The target was a TonB C-terminal domain-containing protein from Burkholderiales. Its site combined a largely nonpolar patch of strand residues with neighboring loops and a few charged side chains, and the binder was a nanobody. All structures and outcomes described here came from calculation, with the interface evaluated in models rather than by experiment.

Target sequence: MVPSPLPAQPTPSQAETDKDYVVDAAKHLYAAYPMRIYKGKMPPLLYGVTIVETEVDAEGKILDVRIKRPGAAPEVAPWVTAMIRRAGPFPAPAKMGKATFTDIWLVHKSGNFQLDTLTEGQH

Starting nanobody: QVQLQESGGGLVQAGSSLRLACAATGSTIKNYQVGWYRQAPGKQRGMVAIINAKGETDYADSVKGRFTISRDNAKNTVYLQMNSLKPEDTATYYCHANHLYRRGGRRVLDEYWGQGTQVTVSS

Co-folded model of the target and the binder:
Amino acid sequence: MVPSPLPAQPTPSQAETDKDYVVDAAKHLYAAYPMRIYKGKMPPLLYGVTIVETEVDAEGKILDVRIKRPGAAPEVAPWVTAMIRRAGPFPAPAKMGKATFTDIWLVHKSGNFQLDTLTEGQH
Amino acid sequence: QVQLQESGGGLVQAGSSLRLACAATGSTIKNYQVGWYRQAPGKQRGMVAIINAKGETDYADSVKGRFTISRDNAKNTVYLQMNSLKPEDTATYYCHANHLYRRGGRRVLDEYWGQGTQVTVSS
Repeated sequence: MVPSPLPAQPTPSQAETDKDYVVDAAKHLYAAYPMRIYKGKMPPLLYGVTIVETEVDAEGKILDVRIKRPGAAPEVAPWVTAMIRRAGPFPAPAKMGKATFTDIWLVHKSGNFQLDTLTEGQH
Repeated sequence: QVQLQESGGGLVQAGSSLRLACAATGSTIKNYQVGWYRQAPGKQRGMVAIINAKGETDYADSVKGRFTISRDNAKNTVYLQMNSLKPEDTATYYCHANHLYRRGGRRVLDEYWGQGTQVTVSS
């Protein structure tokens, strides 16, 4: 296993709303999985499109991960859930006390992904 | 408001061919990615073939060279031609359509499933 170099305690988020917090959460996920980021515009064929909602407490500890849309390939939603949980804790939502955020995981057949929040577009 | 109706399933002997159709009503699916997925009892649903709006395709390794997905936008229908059928192809086959597009700077997902058609291949 090649460990990803996550900070042991991520820098607290300065976000004041869930909409701003999702950007910090997405950047945290990218930092956790740098070898899994699909670089550039996503190709037009998508293996998985998963919409997931995540809830974190005041310290950034994951309270819940809820799949809103699992996507067509059934293994993708469990994989996304595991990726999110392994990336915890998230940046503490220091100005909010708690954060709930939703993102779309755009998953390529290779297993690489982009988050809609940080997407580089699609061909 | 898309409804998908699969047809063309049945009981056939190994080595036979079948053509499945996924007919859409309510709205055009010309801009959708459409796929066939199959599930045998006690097994996880798996991707069989996908086709996007531009006609680009991908297939599961287990069906490459035997199955062909195609679309006829004038009939609002997607087909799966299944040749050289094997007992391992026995499953319920489901049609899936999605359209991932931008609204207000974010991606929005329209997604629909059919109810499935049974394919049974006897030895």

Numbering runs sequentially along each chain and follows no antibody scheme. At the start, the nanobody's CDR1 and CDR2 met the target loop bearing L45 and L46, its framework lay against target A72 and P74, and its CDR3 reached target V49, I51, R69 and D116. Every substitution was made in the nanobody, on the best design so far, called the baseline.

The first round made E111L in CDR3, replacing a glutamate that formed a salt bridge with target R69. Predicted affinity was lower, and the substitution was dropped. Leucine still packed against R69 but could not pair with its charge, the likely cost. Binder L100 also lost its packing on target V49, and binder R107 its hydrogen bond to target Q122.

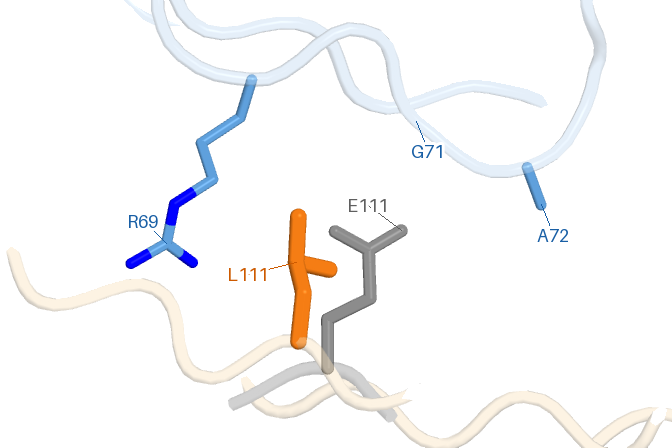
E111L beside target R69, G71 and A72, with the old side chain gray, the new one orange and target residues blue. These views use one predicted model apiece and draw its polar contacts as dashes; the description keeps to bonds found in a majority of the models.

Round 2 combined T28S, at a CDR1 position with no steady target contact, and N52D, where the CDR2 asparagine rested on target L45. The modelled interface improved, and the pair entered the baseline. D52 lay against both target P44 and L45, while binder Q33 gained packing on L45 and binder R107 on target I104, although the same L100 and R107 contacts were lost as in round 1. A closer fit around the target loop may have helped, but neither substitution was tested alone.

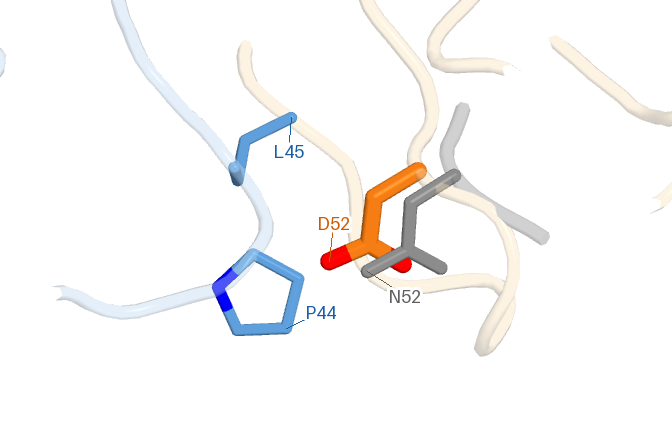
N52D with target P44 and L45.

In round 3, I50F and D58Y in CDR2 accompanied R107Y in CDR3. Binder I50 had packed on target L45, D58 had grazed target L45 and K109, and R107 had lain against target I104 and D116, forming a salt bridge with the latter. Predicted binding was far weaker, and the baseline stood. No reliable pose emerged, so crowding by the aromatic rings and loss of the charge pair were only possible explanations.

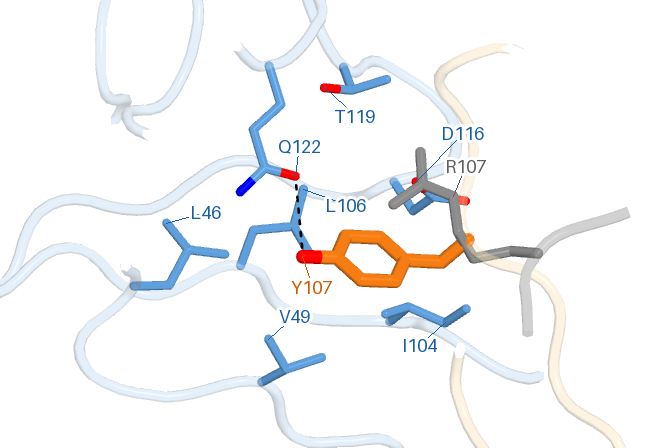
R107Y among target L46, V49, I104, L106, D116, T119 and Q122.

Round 4 shortened CDR2 side chains through D52A, T57S and D58A. D52 had packed on target P44 and L45, T57 had brushed L45, and D58 had brushed L45 and target K109. Predicted affinity was essentially unchanged, and the set was not kept. Alanine preserved the packing at 52 and the other two still skimmed L45, though binder K54 left P44. Neither carboxylate appeared indispensable.

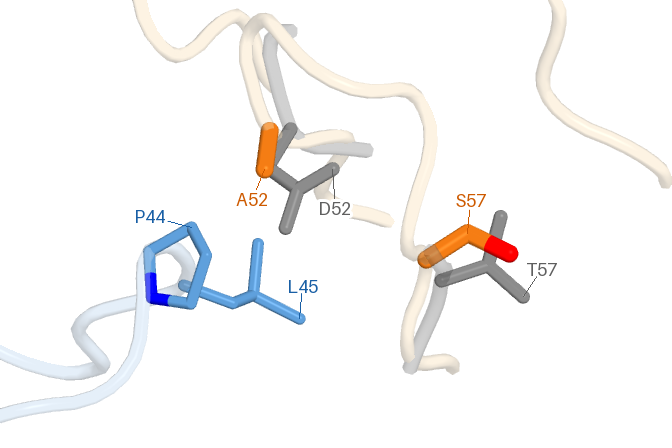
D52A and T57S near target P44 and L45.

Round 5 introduced I51W, D52I and K54Y. Binder I51 had made marginal contact with target L45, D52 had rested on target P44 and L45, and K54 on P44. The modelled interface deteriorated sharply, and all three were discarded. Without a dependable pose the cause could not be located, although a large ring or a branched side chain might have distorted CDR2.

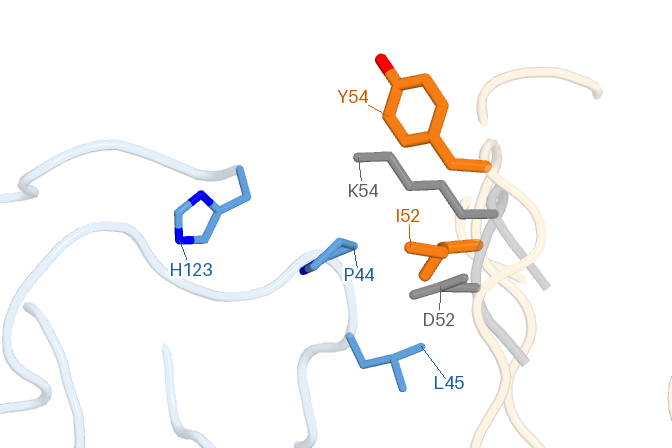
D52I and K54Y with target P44, L45 and H123.

D52N and H99Y followed in round 6, the first at the contact with target P44 and L45, the second at a CDR3 position with no lasting target contact. Predicted binding was weaker, so the baseline was retained. N52 kept the packing, Y99 found no partner, and binder E56 replaced K54 against P44. These contacts did not clearly explain the decline.

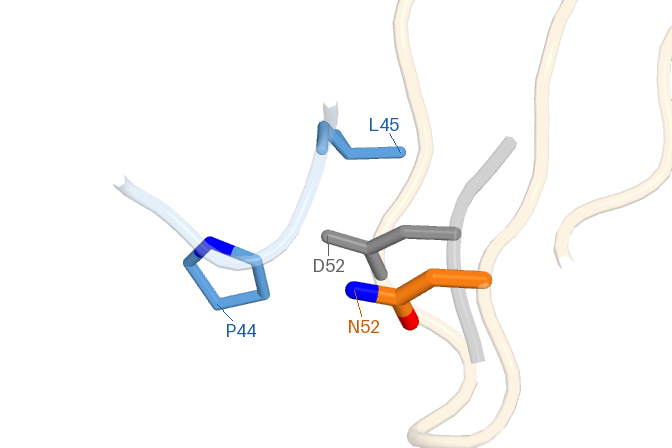
D52N next to target P44 and L45.

Round 7 paired L100M with R102T in CDR3. The leucine had lightly touched target V49, I104 and L106, and the arginine had just reached target D116. Predicted affinity was lower, and neither was carried forward. M100 packed on I104 and L106, binder L109 gained a backbone hydrogen bond to target R69, and T102 had no steady contact. Removing a positive charge near D116 may have outweighed the added contacts.

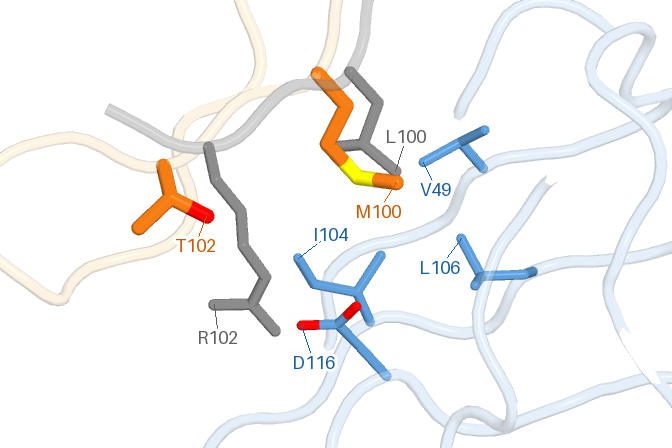
L100M and R102T with target V49, I104, L106 and D116.

Round 8 made I51L, D52H and L109E. Binder I51 had skimmed target L45, D52 had packed on target P44 and L45, and L109 in CDR3 had covered target V49, I51 and R69. Predicted binding was much weaker, and the set was rejected. The complex had no trustworthy pose, though a charge placed against nonpolar strand residues was one plausible liability.

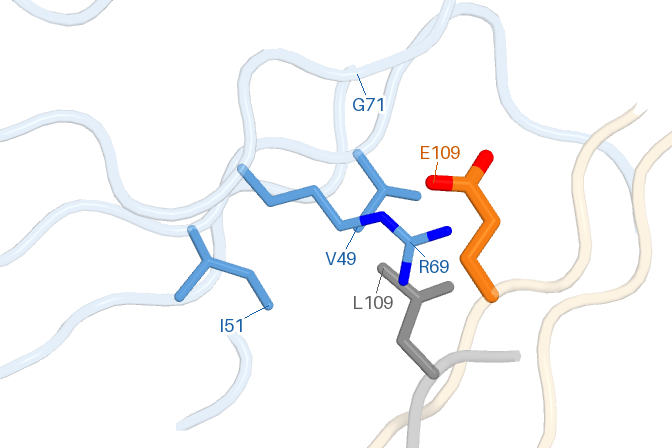
L109E beside target V49, I51, R69 and G71.

Round 9 applied L109E alone, again replacing the leucine on target V49, I51 and R69. The modelled interface deteriorated, and leucine stayed. Glutamate kept V49 and formed a salt bridge and a backbone hydrogen bond with R69, but lost target I51. Binder L100 also gained packing on V49, and binder R107 hydrogen bonds to target T119 and Q122. The new contacts apparently could not repay the loss of hydrophobic cover. The steeper fall in round 8 suggested that its CDR2 substitutions had added to the damage.

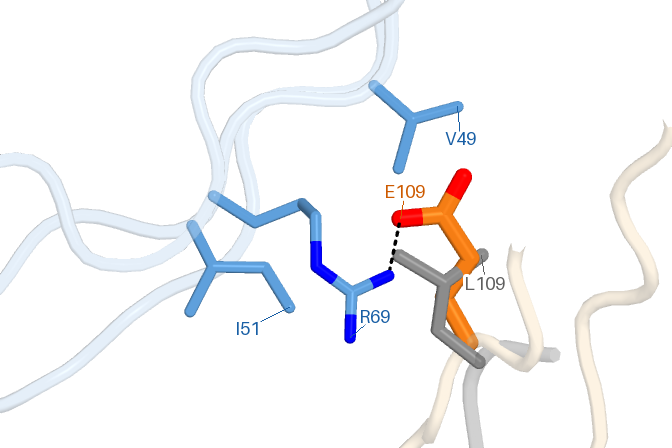
L109E with target V49, I51 and R69.

Round 10 rearranged the charges of CDR2 with D52N, K54D and E56R. D52 had lain on target P44 and L45, K54 on P44, and E56 had only brushed L45. Predicted affinity was far lower, leaving the baseline in place. N52 kept its contacts, D54 lost touch with the target, and R56 moved onto P44. This exchange of packing partners did little to explain so large a loss.

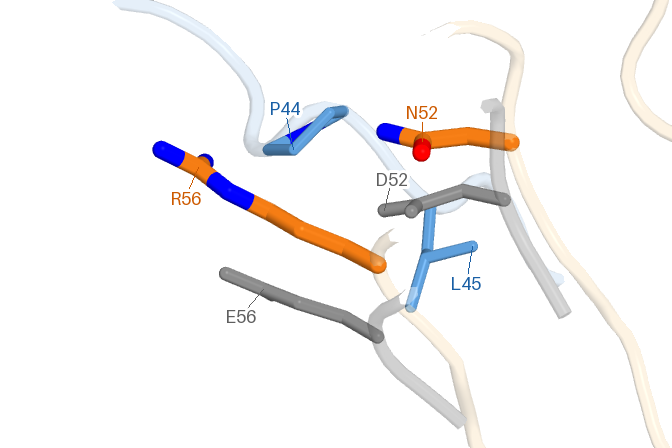
D52N and E56R near target P44 and L45.

In round 11, I50G removed a side chain that packed on target L45, and R107K replaced the arginine that lay on target I104 and paired with target D116. Predicted binding became much weaker, and both were set aside. Lysine retained the packing and salt bridge, but G50 made no steady contact, the pose shifted, and binder K54 left target P44. Lost support for L45 was the likelier cause, although the substitutions were not separated.

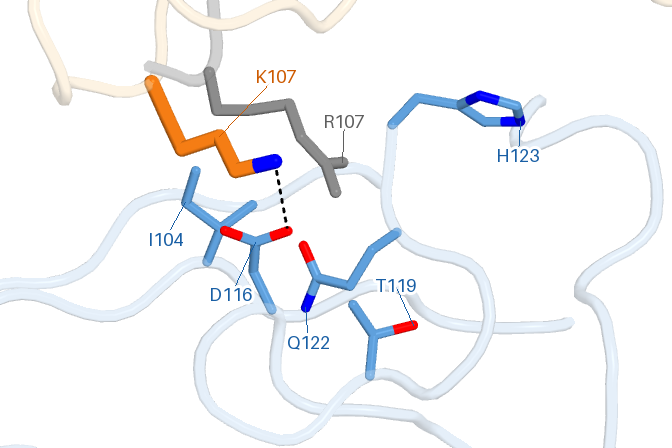
R107K among target I104, D116, T119, Q122 and H123.

Round 12 made N98Q, at a CDR3 position that had no steady contact with the target. Predicted affinity was higher, and glutamine joined the baseline. Q98 lightly touched target L46 and V49, while binder L109 ceased to pack on target R69. The extra methylene probably let the side chain reach the nonpolar surface, though the new contact was slight.

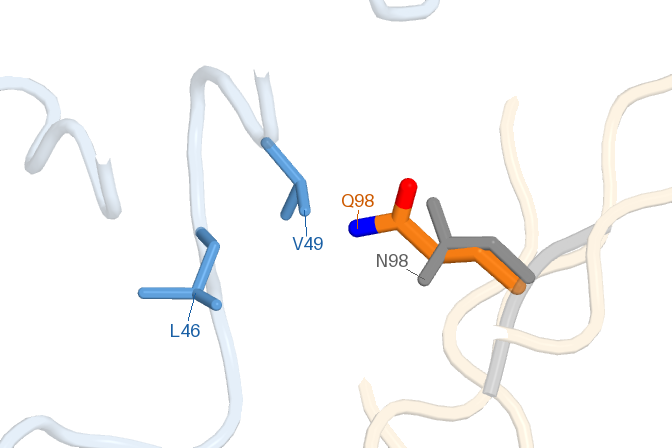
N98Q with target L46 and V49.

Round 13 tested L109F where the leucine now rested on target V49 and I51. The modelled interface held about level, and leucine was retained. Phenylalanine covered the same residues. Taken with L109E, this suggested that the position needed hydrophobic character more than a particular shape.

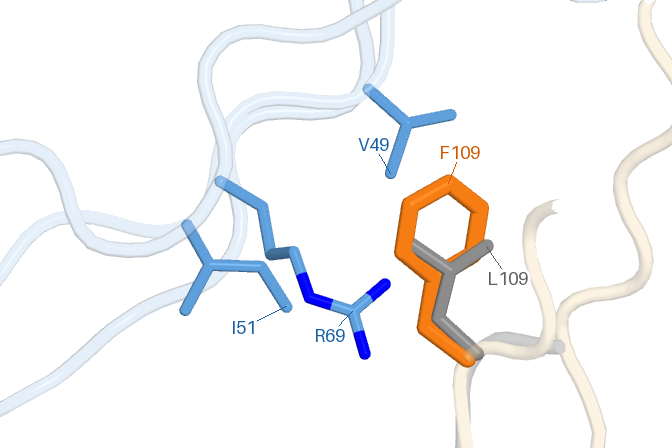
L109F beside target V49, I51 and R69.

E56Q, in round 14, neutralized a CDR2 glutamate at the fringe of target L45. Predicted binding hardly changed, and the baseline stood. Glutamine grazed target P44 and L45, and the charge at this peripheral position seemed to matter little.

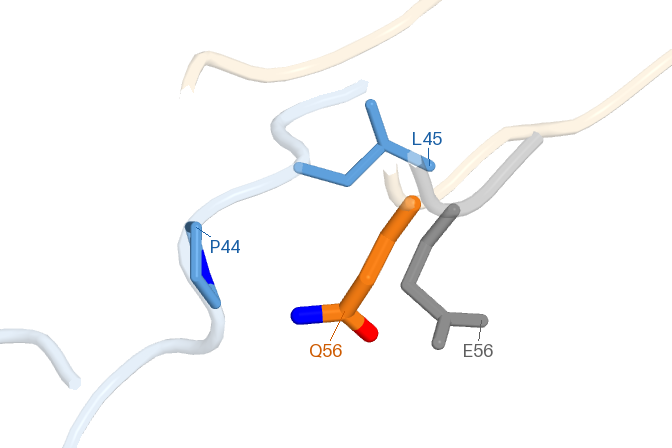
E56Q near target P44 and L45.

Round 15 brought together K54M, H96W and L100N. K54 had packed on target P44, H96 in CDR3 on target A72, and L100 had skimmed target L46, I104, L106 and Q122. Predicted affinity fell steeply, and none was kept. M54 loosened from P44, W96 stayed on A72, and N100 packed on target V49. Binder R102 gained a salt bridge to target D116 and binder L109 regained target R69, but framework M47 lost target Y47. A bulky ring at 96 or an amide against the nonpolar patch could have been responsible.

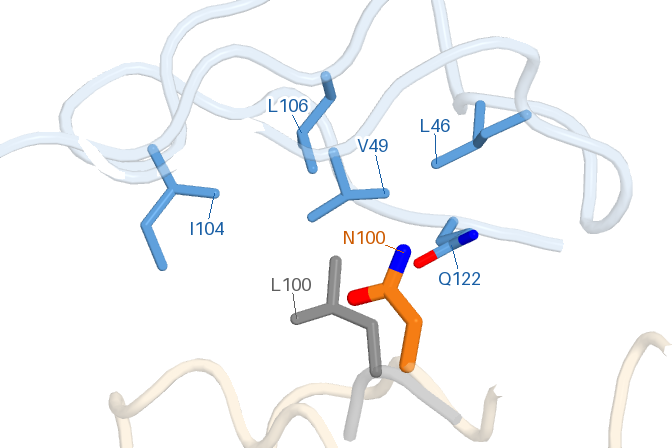
L100N among target L46, V49, I104, L106 and Q122.

Round 16 made I50L, A53V and D58L in CDR2. I50 had packed on target L45, A53 had lacked a steady contact, and D58 had just touched target L45 and K109. Predicted binding was stronger, and all three passed into the baseline. L50 reached target Y47 as well as L45, V53 brushed target P44, and L58 packed on L45 and K109, whose side chain offers an aliphatic stem. Together they probably enclosed the hydrophobic loop more fully, though their separate shares were unknown.

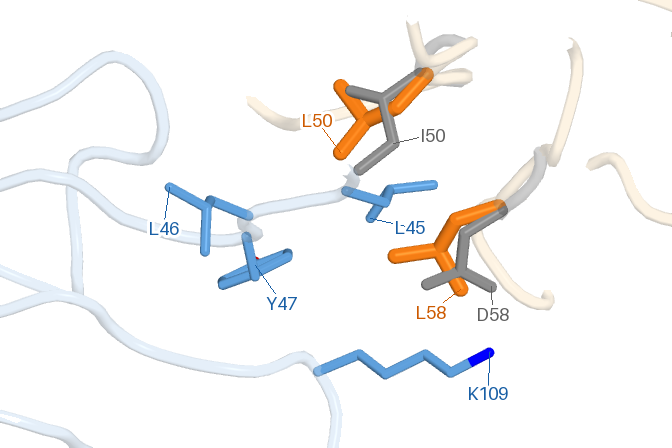
I50L and D58L with target L45, L46, Y47 and K109.

In round 17, K54Y replaced the lysine lying on target P44. Predicted affinity stayed about the same, and lysine remained. Tyrosine also packed on the proline, while binder D52 lost a hydrogen bond to the backbone of target L45. Either a lysine stem or a ring seemed adequate here, hinting that the loss in round 5 had owed more to the accompanying substitutions.

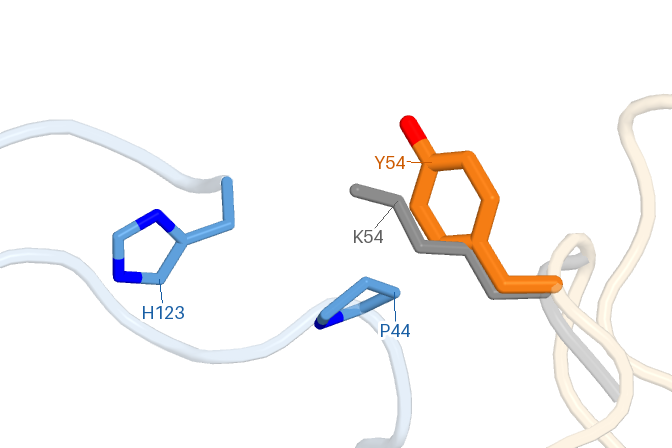
K54Y beside target P44 and H123.

The best design was that of round 16, carrying T28S, I50L, N52D, A53V, D58L and N98Q. Its predicted binding was far stronger than that of the starting nanobody, and its interface was modelled with confidence.

Final nanobody: QVQLQESGGGLVQAGSSLRLACAATGSSIKNYQVGWYRQAPGKQRGMVALIDVKGETLYADSVKGRFTISRDNAKNTVYLQMNSLKPEDTATYYCHAQHLYRRGGRRVLDEYWGQGTQVTVSS

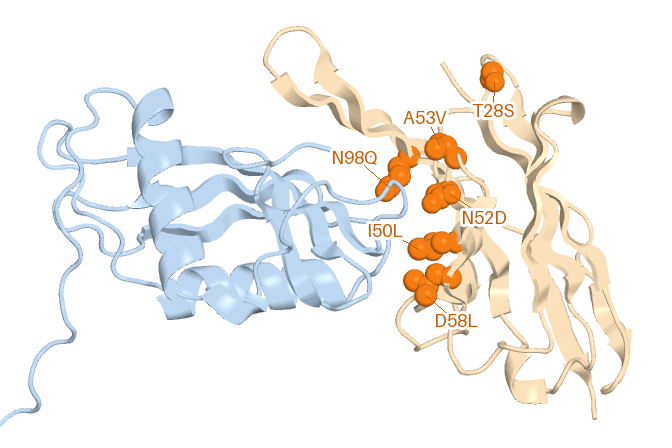
The whole final complex, with the target pale blue, the binder pale orange and the side chains that differ from the start as orange spheres.

The predictions favored a close, largely aliphatic fit around target P44, L45 and Y47. Binder L50 and L58 supplied it, helped by M47 and K54, while Q33 and D52 hydrogen-bonded to the loop's backbone. Position 52 also accepted alanine in one combination. In CDR3, the models preferred leucine or phenylalanine at 109 over target V49 and I51, glutamine over asparagine at 98, and glutamate at 111 opposite target R69. Binder R107 paired with target D116, and every substantial interface model of the kept designs showed that charge pair. Binder Y37, H96 and W113 surrounded target A72, with Q44 on target P74.

The predictions argued against trading the salt bridge at 111 for packing, or the hydrophobic cover at 109 for a salt bridge. With less certainty, because the substitutions came in groups, they also disfavored glycine or phenylalanine at 50, tryptophan at 51 or 96, replacement of L100 or R107, and reversal of the charges at 54 and 56.